Designing an antibody against a DUF1127 domain-containing protein

The target is a DUF1127 domain-containing protein from Rhodobacterales: MATLTQTSPIAARPGRLNRITSDMRARFTRWQTYRRTFNELQALSGRELNDLGLSRSAIRSVALDAAYGHRD

The starting antibody Fv, numbered sequentially along each chain: VH: QVQLVESGGGSVQPGRSLRLSCEASGFTFSSYAMHWVRQPPGKGLEWVSSISYDGSTTAYADSVKGRFTISRDNARNSLYLQMNSLRLEDTAFYYCAKPGGPGERVSFGFDYWGQGTLVTVSS VL: QSVLTQPPSASGTPGQRVTISCSGSSSNTGALNVYWYQQLPGTAPKLLIYRNNRRPSGVPDRFSGSRSGTSASLAISGLRSEDEADYYCAAADLSRGLTLVFGTGTKVTVL

A model of the two together, with the target as the first chain:
């Protein structure tokens, strides 16, 4: 009596080109975020920065942290 | 006696447009950034958009970007929100809000709010 | 896309102290000032606390705020029935350019 066990392979469909393209878009998006954030904060007055709780000397580090600041 | 009065809310079908207005008085409107905040009935607050005192800088929440346009007319003490391509999830009370200090484009301490205008999007 | 997380509710009896947490991230409450709003039933929100711990004119001193790390807290001491309202924290956020985020909101009930 034959055993009728069927196993379907779970085929991963690797999107290697899509993954590379997505990684490049993600890096560009992070750089755009940094540039936008830095420019927006740099254009603020001293009073506006104080209202946010920032010093002008902290703008670069805060903008970098916002765009790149932790491992994904 | 700062006053902010919203108008232009109503019921519309999805895909249609509405324009909201906020008439300001009791302060030097042209010196202040202005903001729109919405609240779906029974739900929490969601920031929608901000505009600098002179209109040169705007910002939008991701949920409305590309569909909504904030503008102002300082000669008329008026703030506007043009809402295009309305969706069911845009149903909310819409408030205009004023920051506490003049010249503050990104001050998010809103010390005066209007009473809101209801926008209902339904088919 | 950032969210400031608050407990959905809090309660106390008259005279008690109630605290409301507001949990954010390094791109908002971790780096920037926190604001609090009170919304009484059927009304527009009202600014309660600005710049983490300051009160606008007319706000009683039984309301106080603090910020530490990526979290903020609103405390209501001497709880009164008129404090029954929704409370929202707010901060600017830097993760997608300079935008504003509100907290999820906390309904305070006076028992």
């Amino acid at each position: 009596m034959a055993t009728l066990t069927q196993t379907s392979p779970i085929a991963a469909r690797p999107g290697r080109l899509n993954r590379i393209t997505s990684d490049m878009r993600a890096r560009f998006t992070r750089w755009q975020t940094y540039r936008r954030t830095f420019n927006e904060l740099q254009a603020l007055s001293g009073r506006e920065l104080n209202d946010l709780g920032l010093s002008r000397s902290a703008i670069r580090s805060v903008a970098l942290d916002a765009a790149y600041g932790h491992r994904d | 006696q700062v006053q902010l009065v919203e108008s232009g809310g109503g019921s519309v079908q999805p895909g249609r447009s509405l324009r909201l207005s906020c008439e300001a008085s009791g302060f030097t409107f042209s010196s202040y950034a202005m903001h729109w905040v919405r609240q779906p009935p029974g739900k929490g607050l969601e920031w929608v958009s901000s505009i600098s005192y002179d209109g040169s800088t705007t910002a939008y929440a991701d949920s409305v970007k590309g569909r909504f346009t904030i503008s102002r007319d300082n000669a008329r003490n008026s703030l506007y929100l043009q809402m295009n391509s309305l969706r069911l999830e845009d149903t909310a009370f819409y408030y205009c809000a004023k920051p506490g200090g003049p010249g503050e484009r990104v001050s998010f301490g809103f010390d005066y709010w209007g009473q809101g205008t209801l926008v209902t999007v339904s088919s | 896309q950032s969210v400031l997380t608050q407990p959905p509710s809090a309660s106390g009896t008259p005279g008690q102290r109630v605290t409301i947490s507001c949990s954010g991230s390094s791109s908002n409450t971790g780096a920037l000032n926190v604001y609090w709003y009170q919304q009484l039933p059927g009304t527009a929100p009202k600014l309660l606390i600005y710049r983490n711990n300051r009160r606008p004119s007319g706000v009683p001193d039984r309301f106080s705020g603090s910020r530490s790390g990526t979290s903020a807290s609103l405390a209501i001491s001497g709880l009164r029935s008129e404090d029954e309202a929704d409370y929202y924290c707010a901060a600017a956020d830097l993760s997608r350019g300079l935008t504003l985020v509100f907290g999820t909101g906390t309904k305070v009930t006076v028992l």

All structures and binding effects described here are predicted by computation, and none is measured.

Trial 1. Heavy-chain G101 in CDR-H3 grazes target R47, and light-chain L94 in CDR-L3 rests against target T37 and L41. What follows from G101S with L94I?

Prediction: The pair is inferior by the score, so the start remains the working design. S101 makes only faint contacts, while I94 trades T37 and L41 for target V62 and A66. Isoleucine branches closer to the backbone than leucine, which may suit that helix less well.

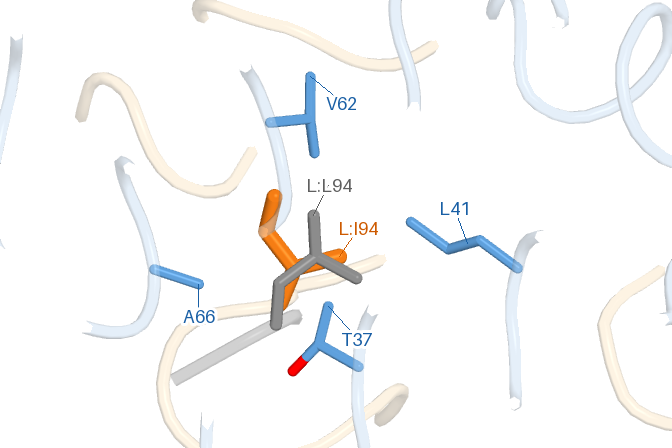
Light-chain L94I near target T37, L41, V62 and A66, with the old side chain gray, the new one orange and target residues blue. Here and below, any dashes link polar atoms that lie close in one sampled model; some don't hold up in repeat predictions, and the text doesn't count them.

Trial 2. Heavy-chain F110 has no lasting target contact. Light-chain L98 lies against target E40 and hydrogen-bonds to it through the backbone. How do F110I and L98V fare?

Prediction: Superior by the score, this becomes the working design. V98 keeps both E40 contacts and adds target L41, and light-chain G97 gains a backbone hydrogen bond to target T37, though heavy-chain V106 leaves target L44. The shorter valine may seat CDR-L3 better, but I110 could contribute without touching the target.

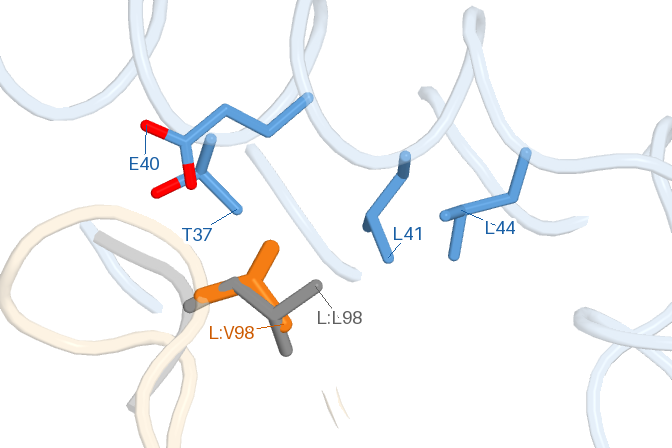
Light-chain L98V beside target T37, E40, L41 and L44.

Trial 3. Heavy-chain G103 brushes target R47 and E48. Light-chain N33, in CDR-L1, hydrogen-bonds to the backbone of target D51, and both touches target L52 and bonds with it backbone to backbone. What do G103L and N33K do?

Prediction: The result is far inferior by the score, with no dependable binding arrangement. Lysine may be too long for asparagine's close polar fit, or leucine may crowd CDR-H3.

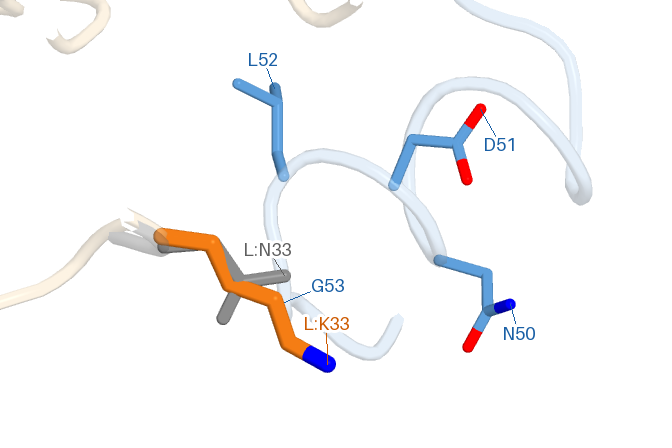
Light-chain N33K with target N50, D51, L52 and G53.

Trial 4. Light-chain S27 sits against target A66, and light-chain N33 holds target D51 and L52. What about S27R with N33G?

Prediction: This variant is far inferior by the score and cannot be placed reliably on the target. Glycine has no side chain to donate a hydrogen bond, a plausible cost, though the bulky R27 may also interfere.

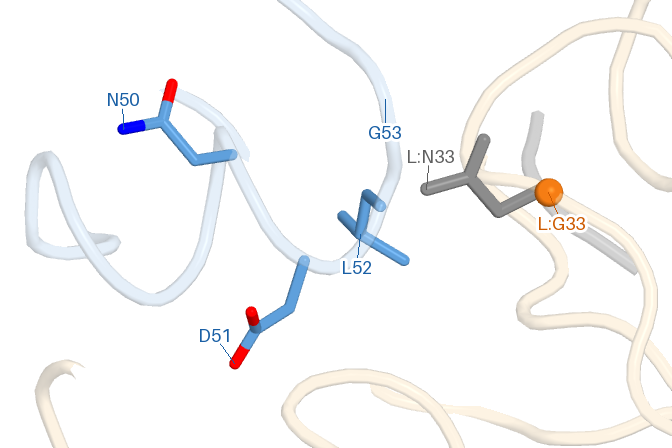
Light-chain N33G, laid onto the earlier design's pose, with target N50, D51, L52 and G53.

Trial 5. Heavy-chain F108 in CDR-H3 meets target L52, as does light-chain N33. How does the interface take F108R and N33Q?

Prediction: By the score it is far inferior, and the binding mode is uncertain. Glutamine keeps the amide but may carry it too far out, while arginine puts a charge where a ring met leucine.

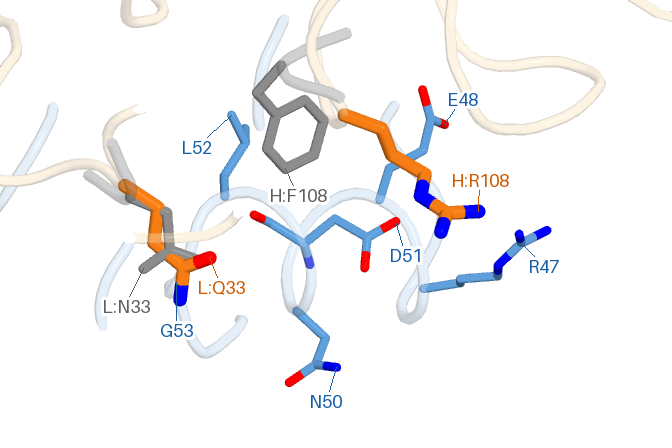
Light-chain N33Q and heavy-chain F108R with target R47, E48, N50, D51, L52 and G53.

Trial 6. Light-chain S95 lightly touches target T33 and A66, and heavy-chain F108 contacts target L52. What comes of S95P and F108Y?

Prediction: No trustworthy complex emerges from a pair that is far inferior by the score. Tyrosine's hydroxyl may be hard to accommodate, or proline may distort CDR-L3.

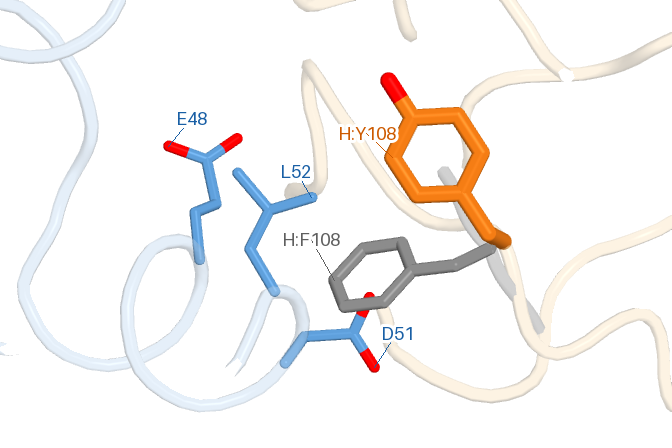
Heavy-chain F108Y near target E48, D51 and L52.

Trial 7. Light-chain R96 skims target T33 and R36, while light-chain G97 makes its backbone hydrogen bond to target T37. Do R96E and G97L help or hurt?

Prediction: They are inferior by the score. E96 has no persistent contact, and L97 lies against target E40 and L41. The backbone bonds from light-chain 94 and 97 to T37, and from V98 to E40, disappear, suggesting that the loop no longer sits properly on the helix.

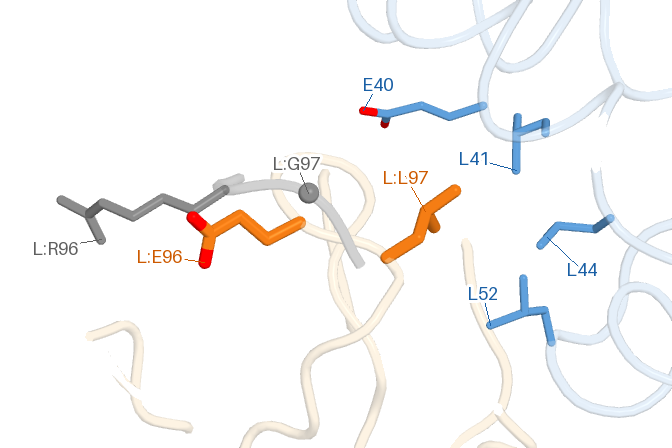
Light-chain G97L and R96E, with the old binder laid onto the new pose, near target E40, L41, L44 and L52.

Trial 8. With heavy-chain F108 against target L52 and light-chain G97 bonded to target T37, what is the effect of F108S and G97E?

Prediction: The variant is inferior by the score. S108 touches target D51 instead of L52, E97 approaches the like charge of target E40, and light-chain 94 and 97 lose their bonds to T37. Both repulsion and lost hydrophobic contact could matter.

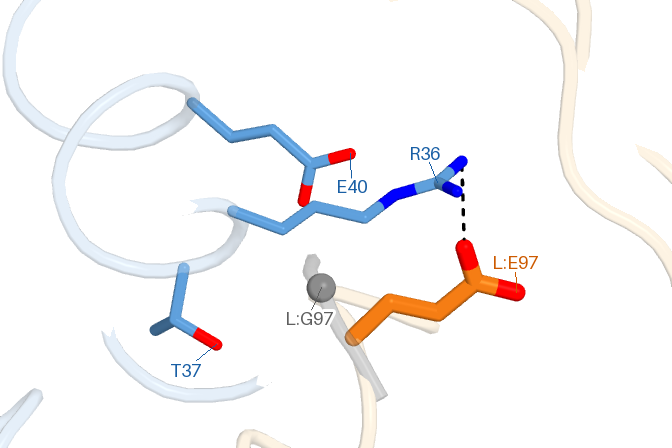
Light-chain G97E beside target R36, T37 and E40.

Trial 9. Light-chain S95 is only just in reach of target T33 and A66, and light-chain G97 bonds to target T37. What if glycine changes places, through S95G and G97I?

Prediction: This combination is inferior by the score. G95 merely grazes A66, and I97 meets target R36 without bonding to T37. Light-chain L94 loses its side-on contact with T37, and V98 lets go of target E40. A side chain at 97 seems to disturb its neighbours.

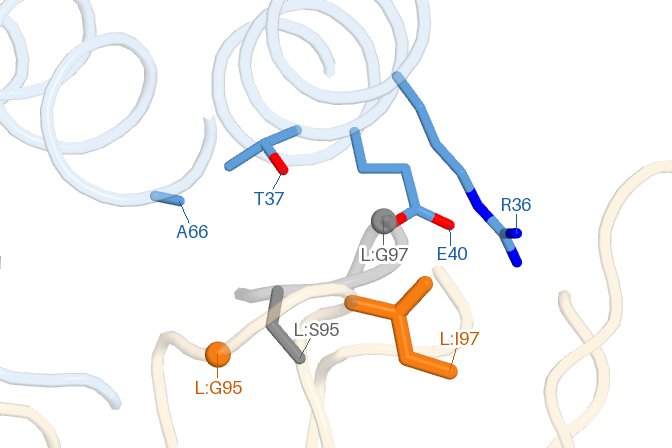
Light-chain G97I and S95G with target R36, T37, E40 and A66.

Trial 10. Neither heavy-chain T57 in CDR-H2 nor heavy-chain G109 in CDR-H3 stays in contact with the target. What do T57Q and G109R bring?

Prediction: The pair is superior by the score and enters the working design. Q57 just reaches target A43, and R109 has no consistent contact, so the contacts do not explain the gain.

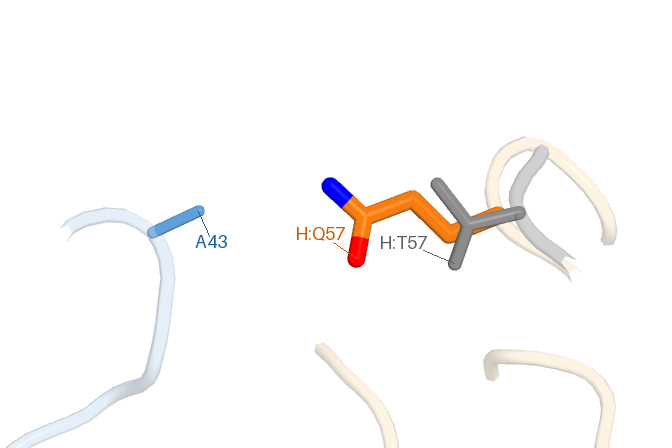
Heavy-chain T57Q near target A43.

Trial 11. Heavy-chain V106 has a backbone hydrogen bond to target E48, and light-chain S26 brushes target H70. How do V106H and S26Q compare?

Prediction: They are about level by the score, and the working design stands. H106 keeps the bond and adds target L44, heavy-chain R105 gains a backbone bond to E48, and Q26 loses touch. Extra contacts evidently need not improve a design.

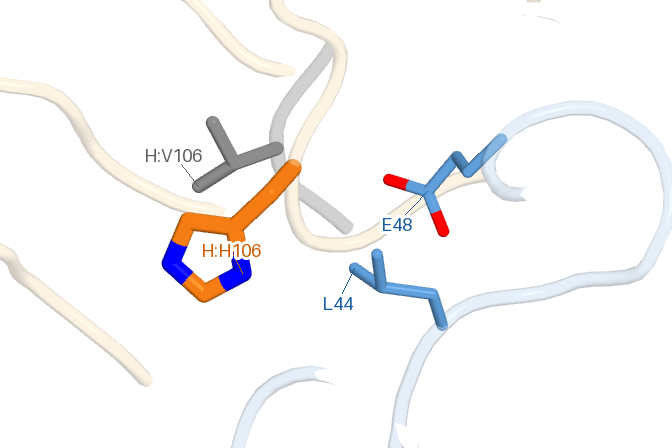
Heavy-chain V106H with target L44 and E48.

Trial 12. Light-chain N33 engages target D51 and L52, and light-chain V98 engages target E40 and L41. What happens with N33T and V98L?

Prediction: The outcome is far inferior by the score. L98 keeps valine's contacts, and T33 retains L52 but loses the hydrogen bond to the D51 backbone. That loss is a likely cause, consistent with the other replacements at 33, although leucine's return may share the blame.

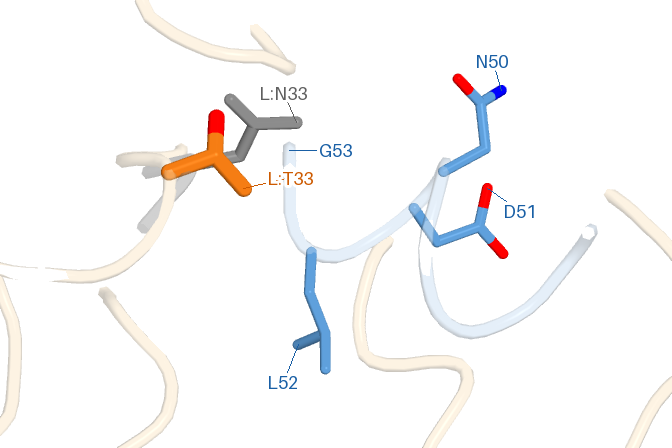
Light-chain N33T with target N50, D51, L52 and G53.

Trial 13. Light-chain S27 now only grazes target A66, while light-chain G97 still bonds to target T37. Where do S27D and G97P lead?

Prediction: They give a design far inferior by the score. D27 still grazes A66, but P97 only skims target R36 and E40. Light-chain V98 also loses target L41, and heavy-chain P102 its backbone bond to target R47. Proline lacks a backbone NH and restricts the loop's shape, which may explain the missing T37 bond.

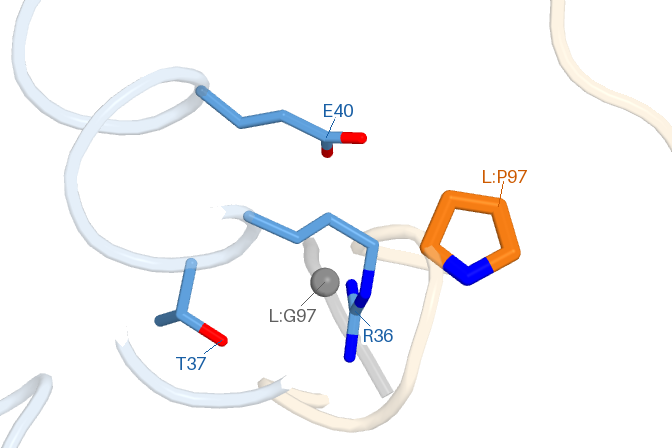
Light-chain G97P beside target R36, T37 and E40.

Trial 14. Heavy-chain S107 in CDR-H3 makes faint contact with target E48 and D51, as light-chain R51 in CDR-L2 does with target N50 and D51. What results from S107R and R51E?

Prediction: Far superior by the score, this becomes the working design. R107 lies against target L44 and E48 and makes a backbone hydrogen bond to D51. Heavy-chain F108 gains L44 and its own backbone bond to D51, and V106 meets D51, though P102 loses its bond to target R47. Arginine's length and positive charge plausibly suit this partly hydrophobic, acidic patch. Light-chain E51 remains marginal, but its share is not isolated.

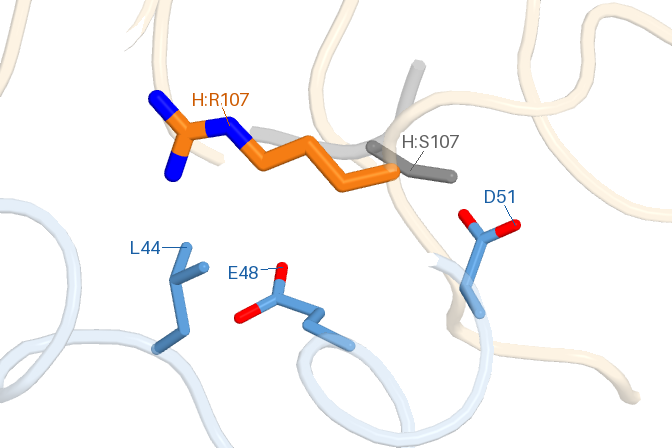
Heavy-chain S107R with target L44, E48 and D51.

Trial 15. Light-chain L32 in CDR-L1 rests against target L54, and light-chain G97 bonds to target T37. What is the verdict on L32R with G97E?

Prediction: The pair is far inferior by the score, leaving no credible placement. Arginine probably matches the hydrophobic L54 poorly, and glutamate may again disrupt CDR-L3.

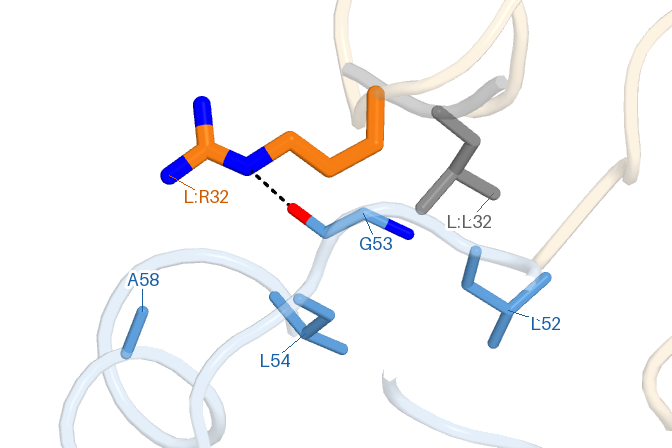
Light-chain L32R near target L52, G53, L54 and A58.

Trial 16. Heavy-chain R107 contacts target L44, E48 and D51, and light-chain V98 contacts target E40 and L41. What if R107S and V98L restore the starting residues?

Prediction: The reversal is far inferior by the score. L98 adds L44, but S107 only brushes D51. Heavy-chain F108 loses L44 and its D51 bond, and heavy-chain E104 nears the like charge of D51. Arginine may help hold the whole loop in place.

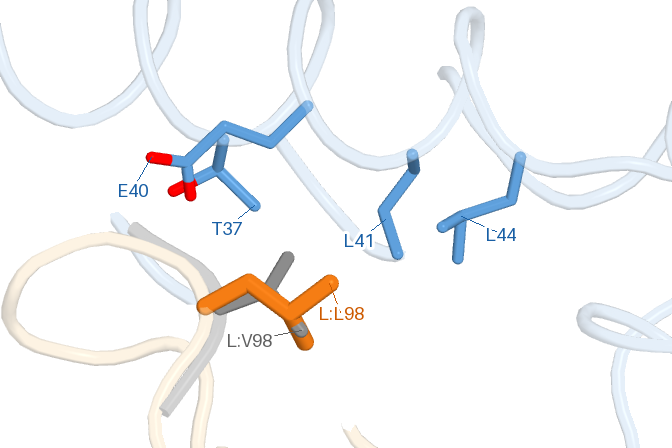
Light-chain V98L with target T37, E40, L41 and L44.

Trial 17. Heavy-chain R107 spans target L44, E48 and D51, and light-chain L32 meets target L54. How does R107S fare alongside L32Y?

Prediction: By the score this is far inferior, and the binder shifts on the target. S107 scarcely reaches D51, heavy-chain F108 loses L44, and Y32 only skims target L52, L54 and V62. Both reversions support a role for R107, though each includes a second replacement, and tyrosine may fit poorly here.

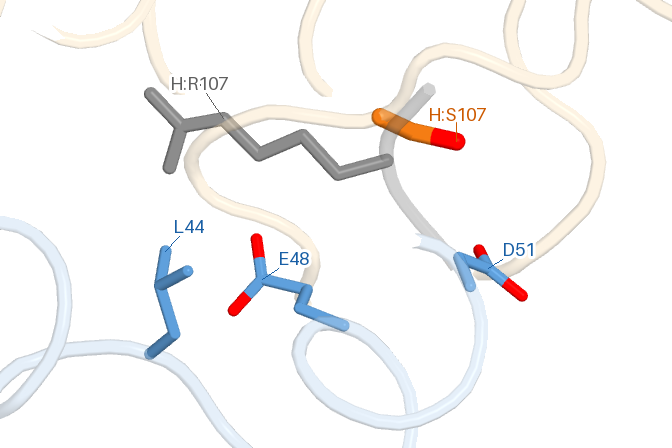
Heavy-chain R107S with target L44, E48 and D51.

The best design comes from trial 14 and is far superior to the start by the score, with a confidently predicted interface. It carries heavy-chain T57Q, S107R, G109R and F110I and light-chain R51E and L98V: VH: QVQLVESGGGSVQPGRSLRLSCEASGFTFSSYAMHWVRQPPGKGLEWVSSISYDGSQTAYADSVKGRFTISRDNARNSLYLQMNSLRLEDTAFYYCAKPGGPGERVRFRIDYWGQGTLVTVSS VL: QSVLTQPPSASGTPGQRVTISCSGSSSNTGALNVYWYQQLPGTAPKLLIYENNRRPSGVPDRFSGSRSGTSASLAISGLRSEDEADYYCAAADLSRGVTLVFGTGTKVTVL

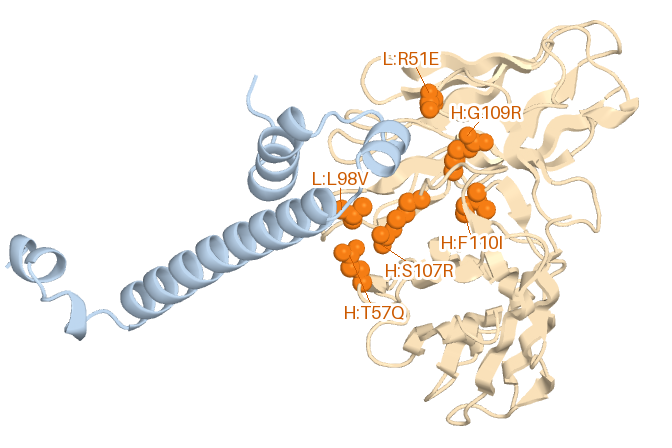
The whole final complex, with the target pale blue, the binder pale orange and side chains that differ from the start as orange spheres.

The predictions favor a binder that surrounds target D51 and L52 with hydrogen bonds and hydrophobic contact. In the best design, heavy-chain R107, F108 and R109 make backbone hydrogen bonds to D51, and light-chain N33 and Y35 bond to it as well. The preferred side chains are a long, positive arginine at heavy-chain 107 for target L44 and E48, a nonpolar ring at heavy-chain 108 for L52, a short amide at light-chain 33, and leucine at light-chain 32 for target L54.

Along the target helix bearing T37, E40 and L41, the predictions favor leucine at light-chain 94, glycine at 97 and a compact valine at 98, which together combine backbone hydrogen bonds with hydrophobic contact.

They disfavor replacing light-chain N33 or G97, putting polar groups at heavy-chain 108, shrinking heavy-chain R107 to serine, and placing a charge or a large ring at light-chain 32. Because every trial changes two residues, these preferences are inferences, best supported where several variants agree.